The target was a cytochrome c from Alphaproteobacteria: MKSNKIIFSAIICVTLFLSSVNTKSIAAGKTVIQKERNTYMKKLSSAMRQINRAESTINMKAPTIIIIESTKKLKTLWPPQSGGDNTRAKKEIWENINDFDKKMLSMEAAASTLLKSISEADIILAKKAFRGVGKTCSSCHKLYRGPKVD

The starting design was a 93-residue minibinder: TLREKILDEDFDGEDLKDAFEEYKEEYGKDLFQEQLQILEFIDMEGLREFLKNDDPTAEETAEYILKQVGMDDEDDEAYKAFKKAFKEKYDEP

Folding the sequences together gives this model.
Amino acid sequence: MKSNKIIFSAIICVTLFLSSVNTKSIAAGKTVIQKERNTYMKKLSSAMRQINRAESTINMKAPTIIIIESTKKLKTLWPPQSGGDNTRAKKEIWENINDFDKKMLSMEAAASTLLKSISEADIILAKKAFRGVGKTCSSCHKLYRGPKVD
Amino acid sequence: TLREKILDEDFDGEDLKDAFEEYKEEYGKDLFQEQLQILEFIDMEGLREFLKNDDPTAEETAEYILKQVGMDDEDDEAYKAFKKAFKEKYDEP
């Protein structure tokens, strides 16, 4: 609790005294970056469901591109100190950032493999590559996604 | 029952996947481990509509789910193992 009492109302006497720092009010709601992460997770989930329903490689293409683009953006959304009580993101992400980054790269690589299979018009290979993308989702979530929030 | 759980609108694909994670040990090794990874992404609303409108058997319900995860080969050992495990789970009180 030491420097977390950053109530520097005081230092205002030296002008910096209290403590009325916004840290607590920020902790009550989602930050901009946490909302952005949630947006891209929803885009990923929706795209995965679209690919799962697709009956042709033609219908798999657009959602696969969405996965690749969303994964590239999502990789940038995990700066230090961006966790918190209002997100399912576990603190283990920042404790194991190298592993987390590798898992994000694996997802991008799996989605790129899927796109290649789609461009070759091989629906059987594309469905197999799609299951590979699903594996990267589960692998990361097993370690880094906490319980559902009410 | 599993049927009652699936019909609950709050029951989602993550919950369905969790319900079947324990079956990995019952049907051995990793018979459909890859398919289990995408079970979370099936069309749950469609599954609930199927249950309500068609009143399917446990086996017919399993076949619906298997199609949604890309399995349609009735002779595949993983296909048969899932149907058996699903029926046993679906019939539990």

The site was mostly helical and rich in positive charge. The target's loop residues Arg88, Arg145 and Lys148 met a group of acidic binder side chains, while its helices offered nonpolar surface at Met48, Phe130 and Cys137, alongside Asn52, Arg131 and Ser138. Binding was never measured, so every structure and outcome here is a computed prediction. Each step made substitutions in the parent, the best design up to that point.

Step 1, D12E + I38K, was predicted to weaken binding greatly. In the parent, Asp12 formed a salt bridge with target Lys148, and Ile38 rested against target Phe130 and Arg131. The variant could not be placed reliably. A lysine beside that arginine plausibly traded nonpolar contact for repulsion, though the longer acid at position 12 may also have mattered.

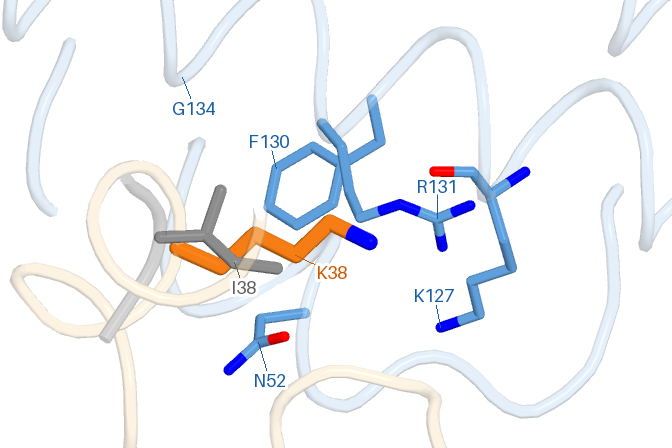
I38K laid onto the parent's pose near target Phe130 and Arg131, with the old side chain gray, the new one orange and target residues blue. Only one of the repeated predictions is pictured each time, with dashes for its possible hydrogen bonds; the description keeps to bonds found in a majority of the models.

With D12H + Q37R + V69A in step 2, predicted affinity fell sharply. No dependable pose emerged. Histidine removed an acid facing target Lys148, and arginine put positive charge where the binder's Gln37 had touched target Lys135 and hydrogen-bonded to Ser138. Either could be costly on so basic a surface; binder Val69 had made only glancing contacts.

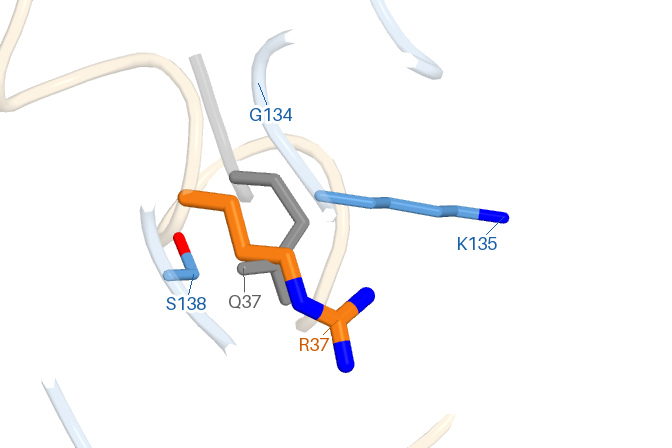
Q37R beside target Gly134, Lys135 and Ser138.

Step 3 tried L39A + Q68T, which was predicted to strengthen binding and became the parent. Binder position 39 had no lasting target contact before or after. Gln68 had made a backbone hydrogen bond to target Asn52, which Thr68 only brushed. These contacts did not explain the gain.

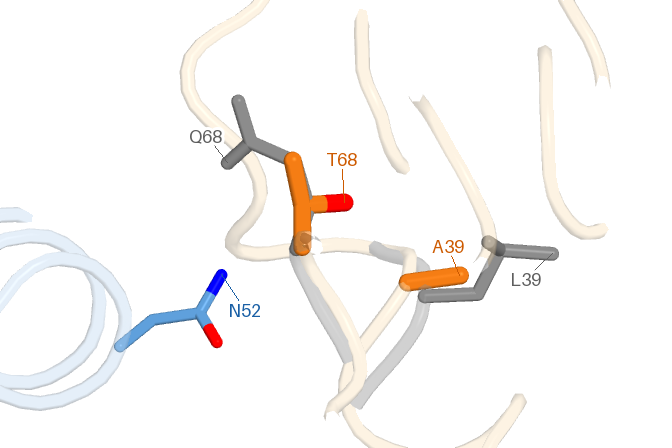
Q68T and L39A, shown with target Asn52.

In step 4, Q37D + V69P raised predicted affinity, and both were kept. Like the parent's glutamine, Asp37 lay against target Gly134 and Lys135, but it added packing and a hydrogen bond with Ser138. A carboxylate is a natural partner for a hydroxyl in positive surroundings. Pro69 settled against target Lys127, where valine had lacked a steady partner. Either substitution could have supplied the gain, which came despite binder Lys24 approaching the like-charged target Lys142.

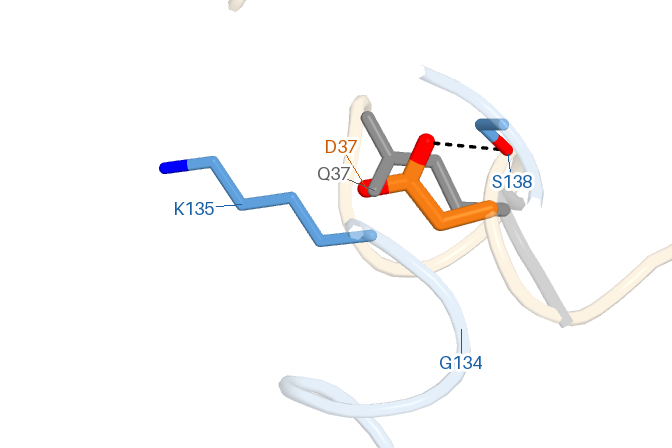
Q37D with target Gly134, Lys135 and Ser138.

E14Y + E34I, in step 5, brought a steep fall in predicted affinity. The parent's Glu14 had formed salt bridges with target Arg88 and Arg145, and its Glu34 with Arg131. Neither replacement could offer a negative charge, a likely reason that the variant found no convincing position on the target.

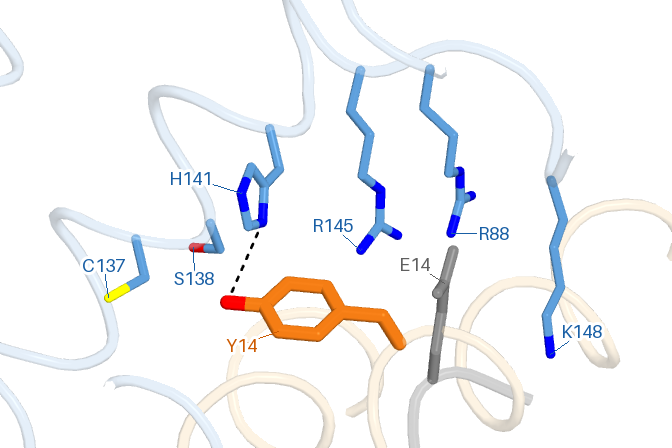
E14Y among target Arg88, Arg145 and Lys148.

Step 6 combined E34A + D37V and was predicted to weaken binding severely. Alanine gave up the salt bridge to target Arg131, and valine's side chain could not reproduce the hydrogen bond to target Ser138. The pose became uncertain, and the costs of removing the two acids could not be separated.

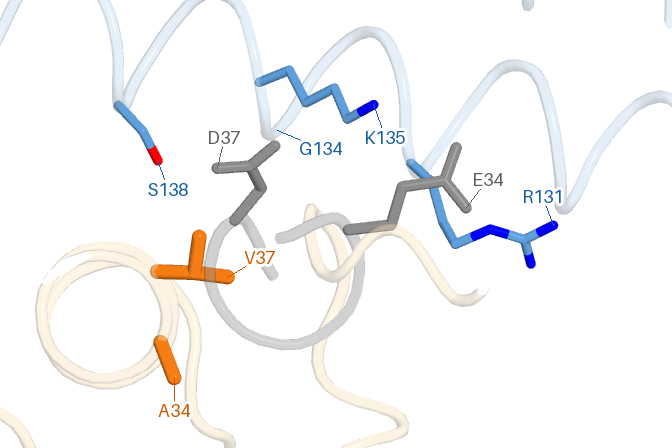
D37V and E34A near target Arg131, Lys135 and Ser138.

After K5L + P69V in step 7, predicted affinity fell. Binder position 5 had no regular contact with the target in either form. Returning position 69 to valine exchanged packing against target Lys127 for a faint touch on Asn52, and the binder shifted. Proline's rigid ring may have helped shape this loop, although an indirect effect of K5L remained possible.

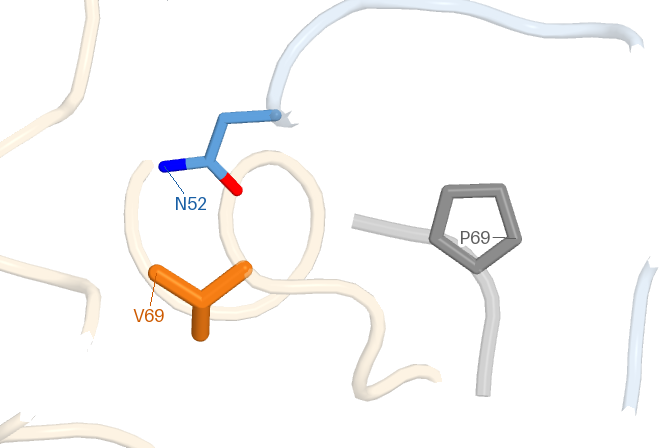
P69V near target Asn52, with the old binder laid onto the new pose.

Step 8, D37S + F41N, lowered predicted affinity by a wide margin. The parent's Phe41 had nestled against target Ser45, Met48, Arg49 and Cys137, with a backbone hydrogen bond to Asn52. The variant adopted a different pose, in which Ser37 hydrogen-bonded to target Glu55 and Asn41 merely grazed the surface. A small polar amide was probably a poor substitute for the aromatic ring, though the acid at position 37 was lost too.

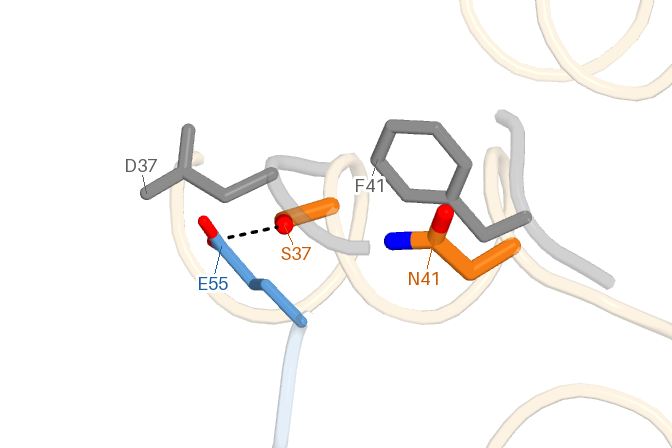
F41N and D37S with target Glu55, the old binder laid onto the new pose.

In step 9, I42T + G46V + T68Q was predicted to strengthen binding, and this variant took over as parent. Binder position 42 stayed in light contact with target Arg49 and Asn52, and Val46 just reached target Arg53. Restoring Gln68 gave up threonine's hydrogen bond to target Asn52 and loosened its contact with Lys127. Those changes hardly explained the gain, but binder Lys24 no longer sat close to target Lys142, which may have eased repulsion.

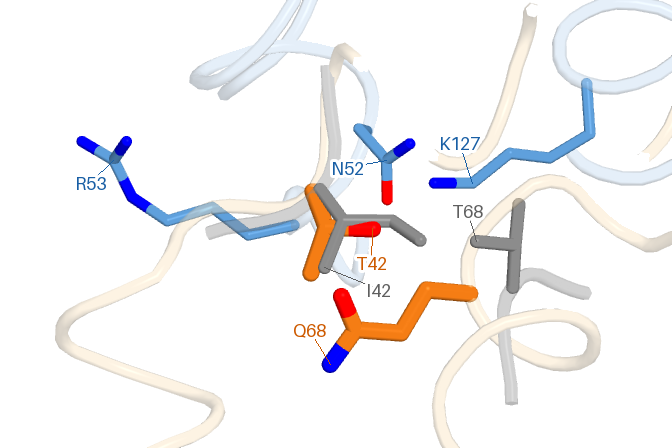
T68Q and I42T beside target Asn52, Arg53 and Lys127.

Step 10 introduced I38M + T42I + P69V, and predicted affinity dropped steeply. Met38 covered target Phe130 and Arg131 as isoleucine had, and binder position 42 remained peripheral. The clearest difference was at position 69, where the parent's proline now made a backbone hydrogen bond to target Arg131 and valine only skimmed it. That suggested a loop effect, without clearing the other two substitutions.

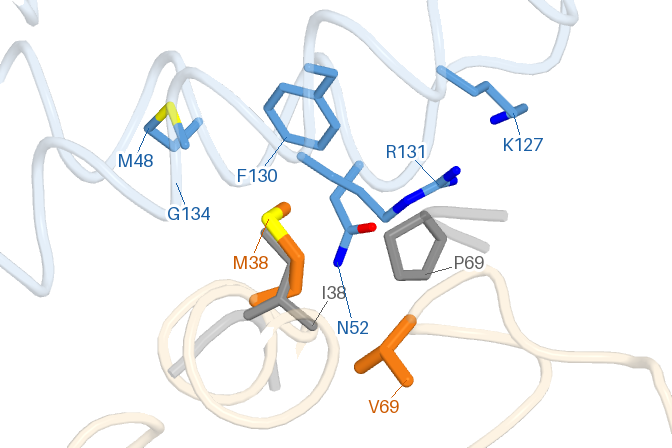
I38M and P69V around target Lys127, Phe130 and Arg131.

For F41I + M71Y in step 11, the prediction was much weaker binding. The parent's Phe41 lay on target Met48 and Cys137, and its Met71 on target Arg131; the variant had no trustworthy pose. Isoleucine is nonpolar but lacks a broad ring, while tyrosine is bulkier and less pliable than methionine, so the fit may have suffered at either place.

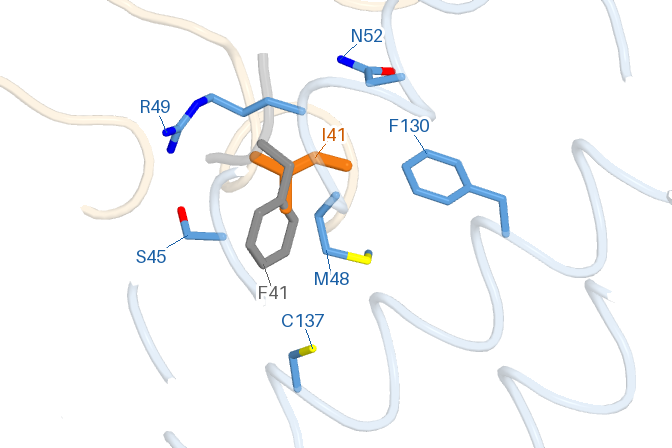
F41I facing target Met48, Phe130 and Cys137.

Step 12, E14D + P69L, sent predicted affinity far below the parent's. The shorter Asp14 preserved the salt bridges to target Arg88 and Arg145 and the packing against Lys148. Leu69, however, lost the backbone hydrogen bond to target Arg131 and found no stable replacement, making the loop the likelier source of the decline.

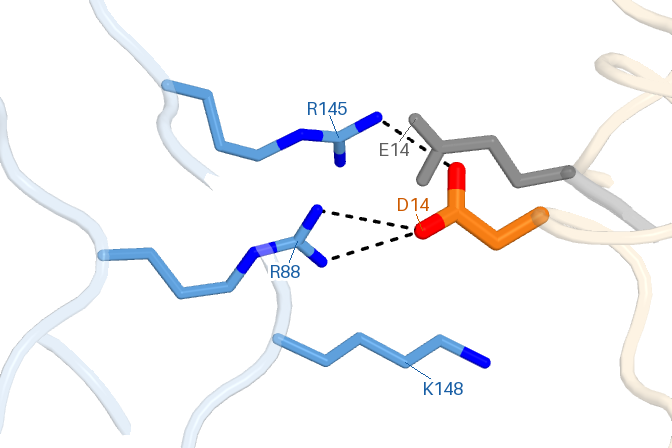
E14D with target Arg88, Arg145 and Lys148, the old binder laid onto the new pose.

D43E + Q68Y + G70E, in step 13, was predicted to weaken binding. Lengthening the binder's Asp43 moved its salt bridge from target Arg53 to Arg49. Tyr68 hydrogen-bonded to the backbone of target Ala54 and leaned on Lys127, while Glu70 lost glycine's marginal contact with target Arg131. The new contacts brought no net benefit, perhaps because the loop needed glycine's backbone freedom or the earlier salt bridge was better placed.

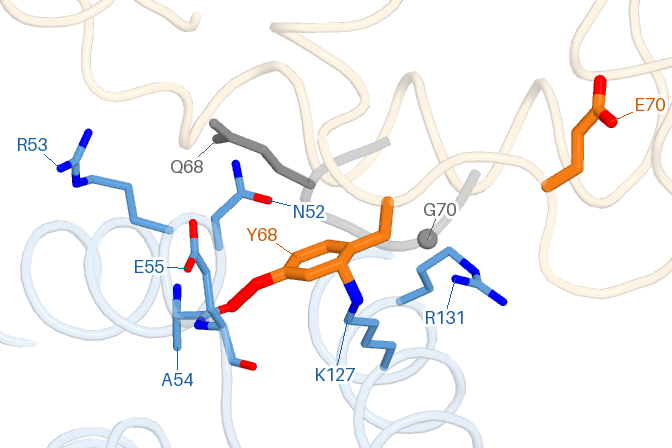
Q68Y and G70E near target Ala54, Lys127 and Arg131.

With E34D + Q35F + P69V in step 14, predicted affinity fell heavily. The contacts offered little explanation. Glu34 no longer engaged the target steadily in this parent, Asp34 only brushed target Arg131, and position 35 had no regular partner either way. Val69 even retained the backbone hydrogen bond to target Arg131, so that bond alone could not account for proline's apparent advantage.

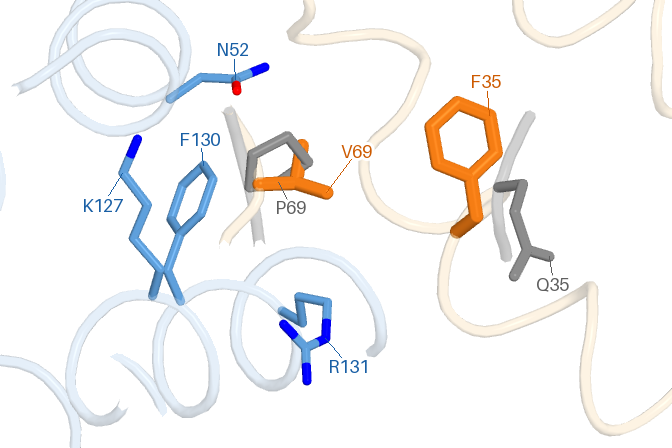
P69V and Q35F with target Lys127, Phe130 and Arg131.

Step 15 made D15L + E40D, which was predicted to weaken binding drastically. The parent's Asp15 had paired with target Lys148, and its Glu40 with target Arg145. Leucine erased one charge, and aspartate may have held the other out of reach, though the variant's placement was too uncertain to tell.

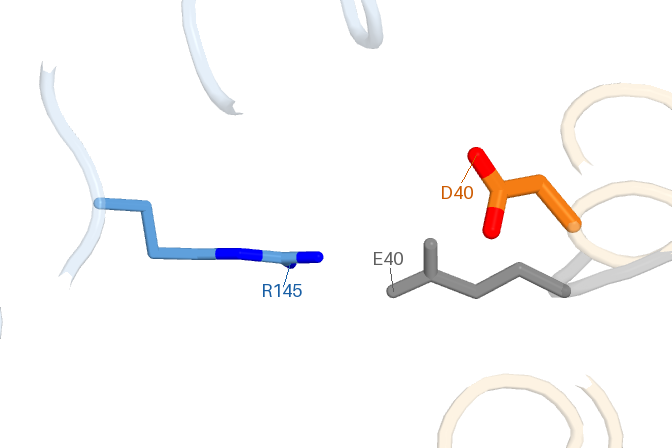
E40D beside target Arg145, with the variant laid onto the parent's pose.

The best design was the one from step 9, carrying Q37D + L39A + I42T + G46V + V69P, with Gln68 back as it began. Its modelled interface was confident, and it was predicted to bind far more strongly than the starting design.

Its sequence was: TLREKILDEDFDGEDLKDAFEEYKEEYGKDLFQEQLDIAEFTDMEVLREFLKNDDPTAEETAEYILKQPGMDDEDDEAYKAFKKAFKEKYDEP

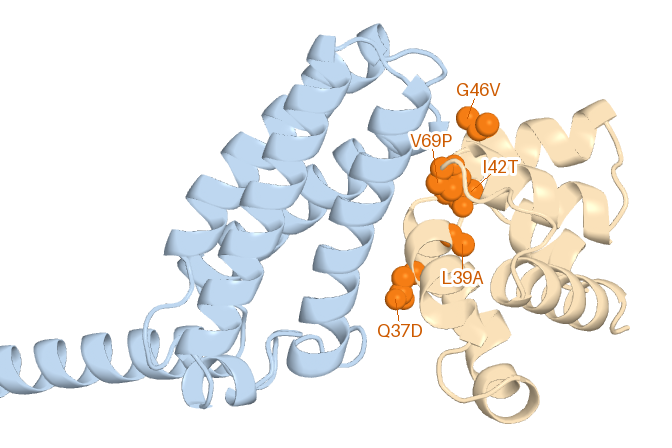
The final complex, with the target pale blue, the binder pale orange and side chains that differ from the start as orange spheres.

Against this target, the predictions favored acidic side chains around a small nonpolar center. The binder's Asp12 and Asp15 paired with target Lys148, Glu14 with target Arg88 and Arg145, Glu40 with target Arg145, and Asp43 with target Arg53. A short acid at binder position 37 supplied a hydrogen bond to target Ser138. The nonpolar contacts came from aromatic Phe41 on target Met48 and Cys137, branched Ile38 on target Phe130 and Arg131, and flexible Met71 on that same arginine. Proline was preferred at binder position 69, possibly for the shape it gave the loop.

Substitutions always came in groups, so each preference remained an inference. Even so, the predictions consistently went against variants that removed interface acids, put positive charge at binder position 37 or 38, or replaced Phe41 or Pro69.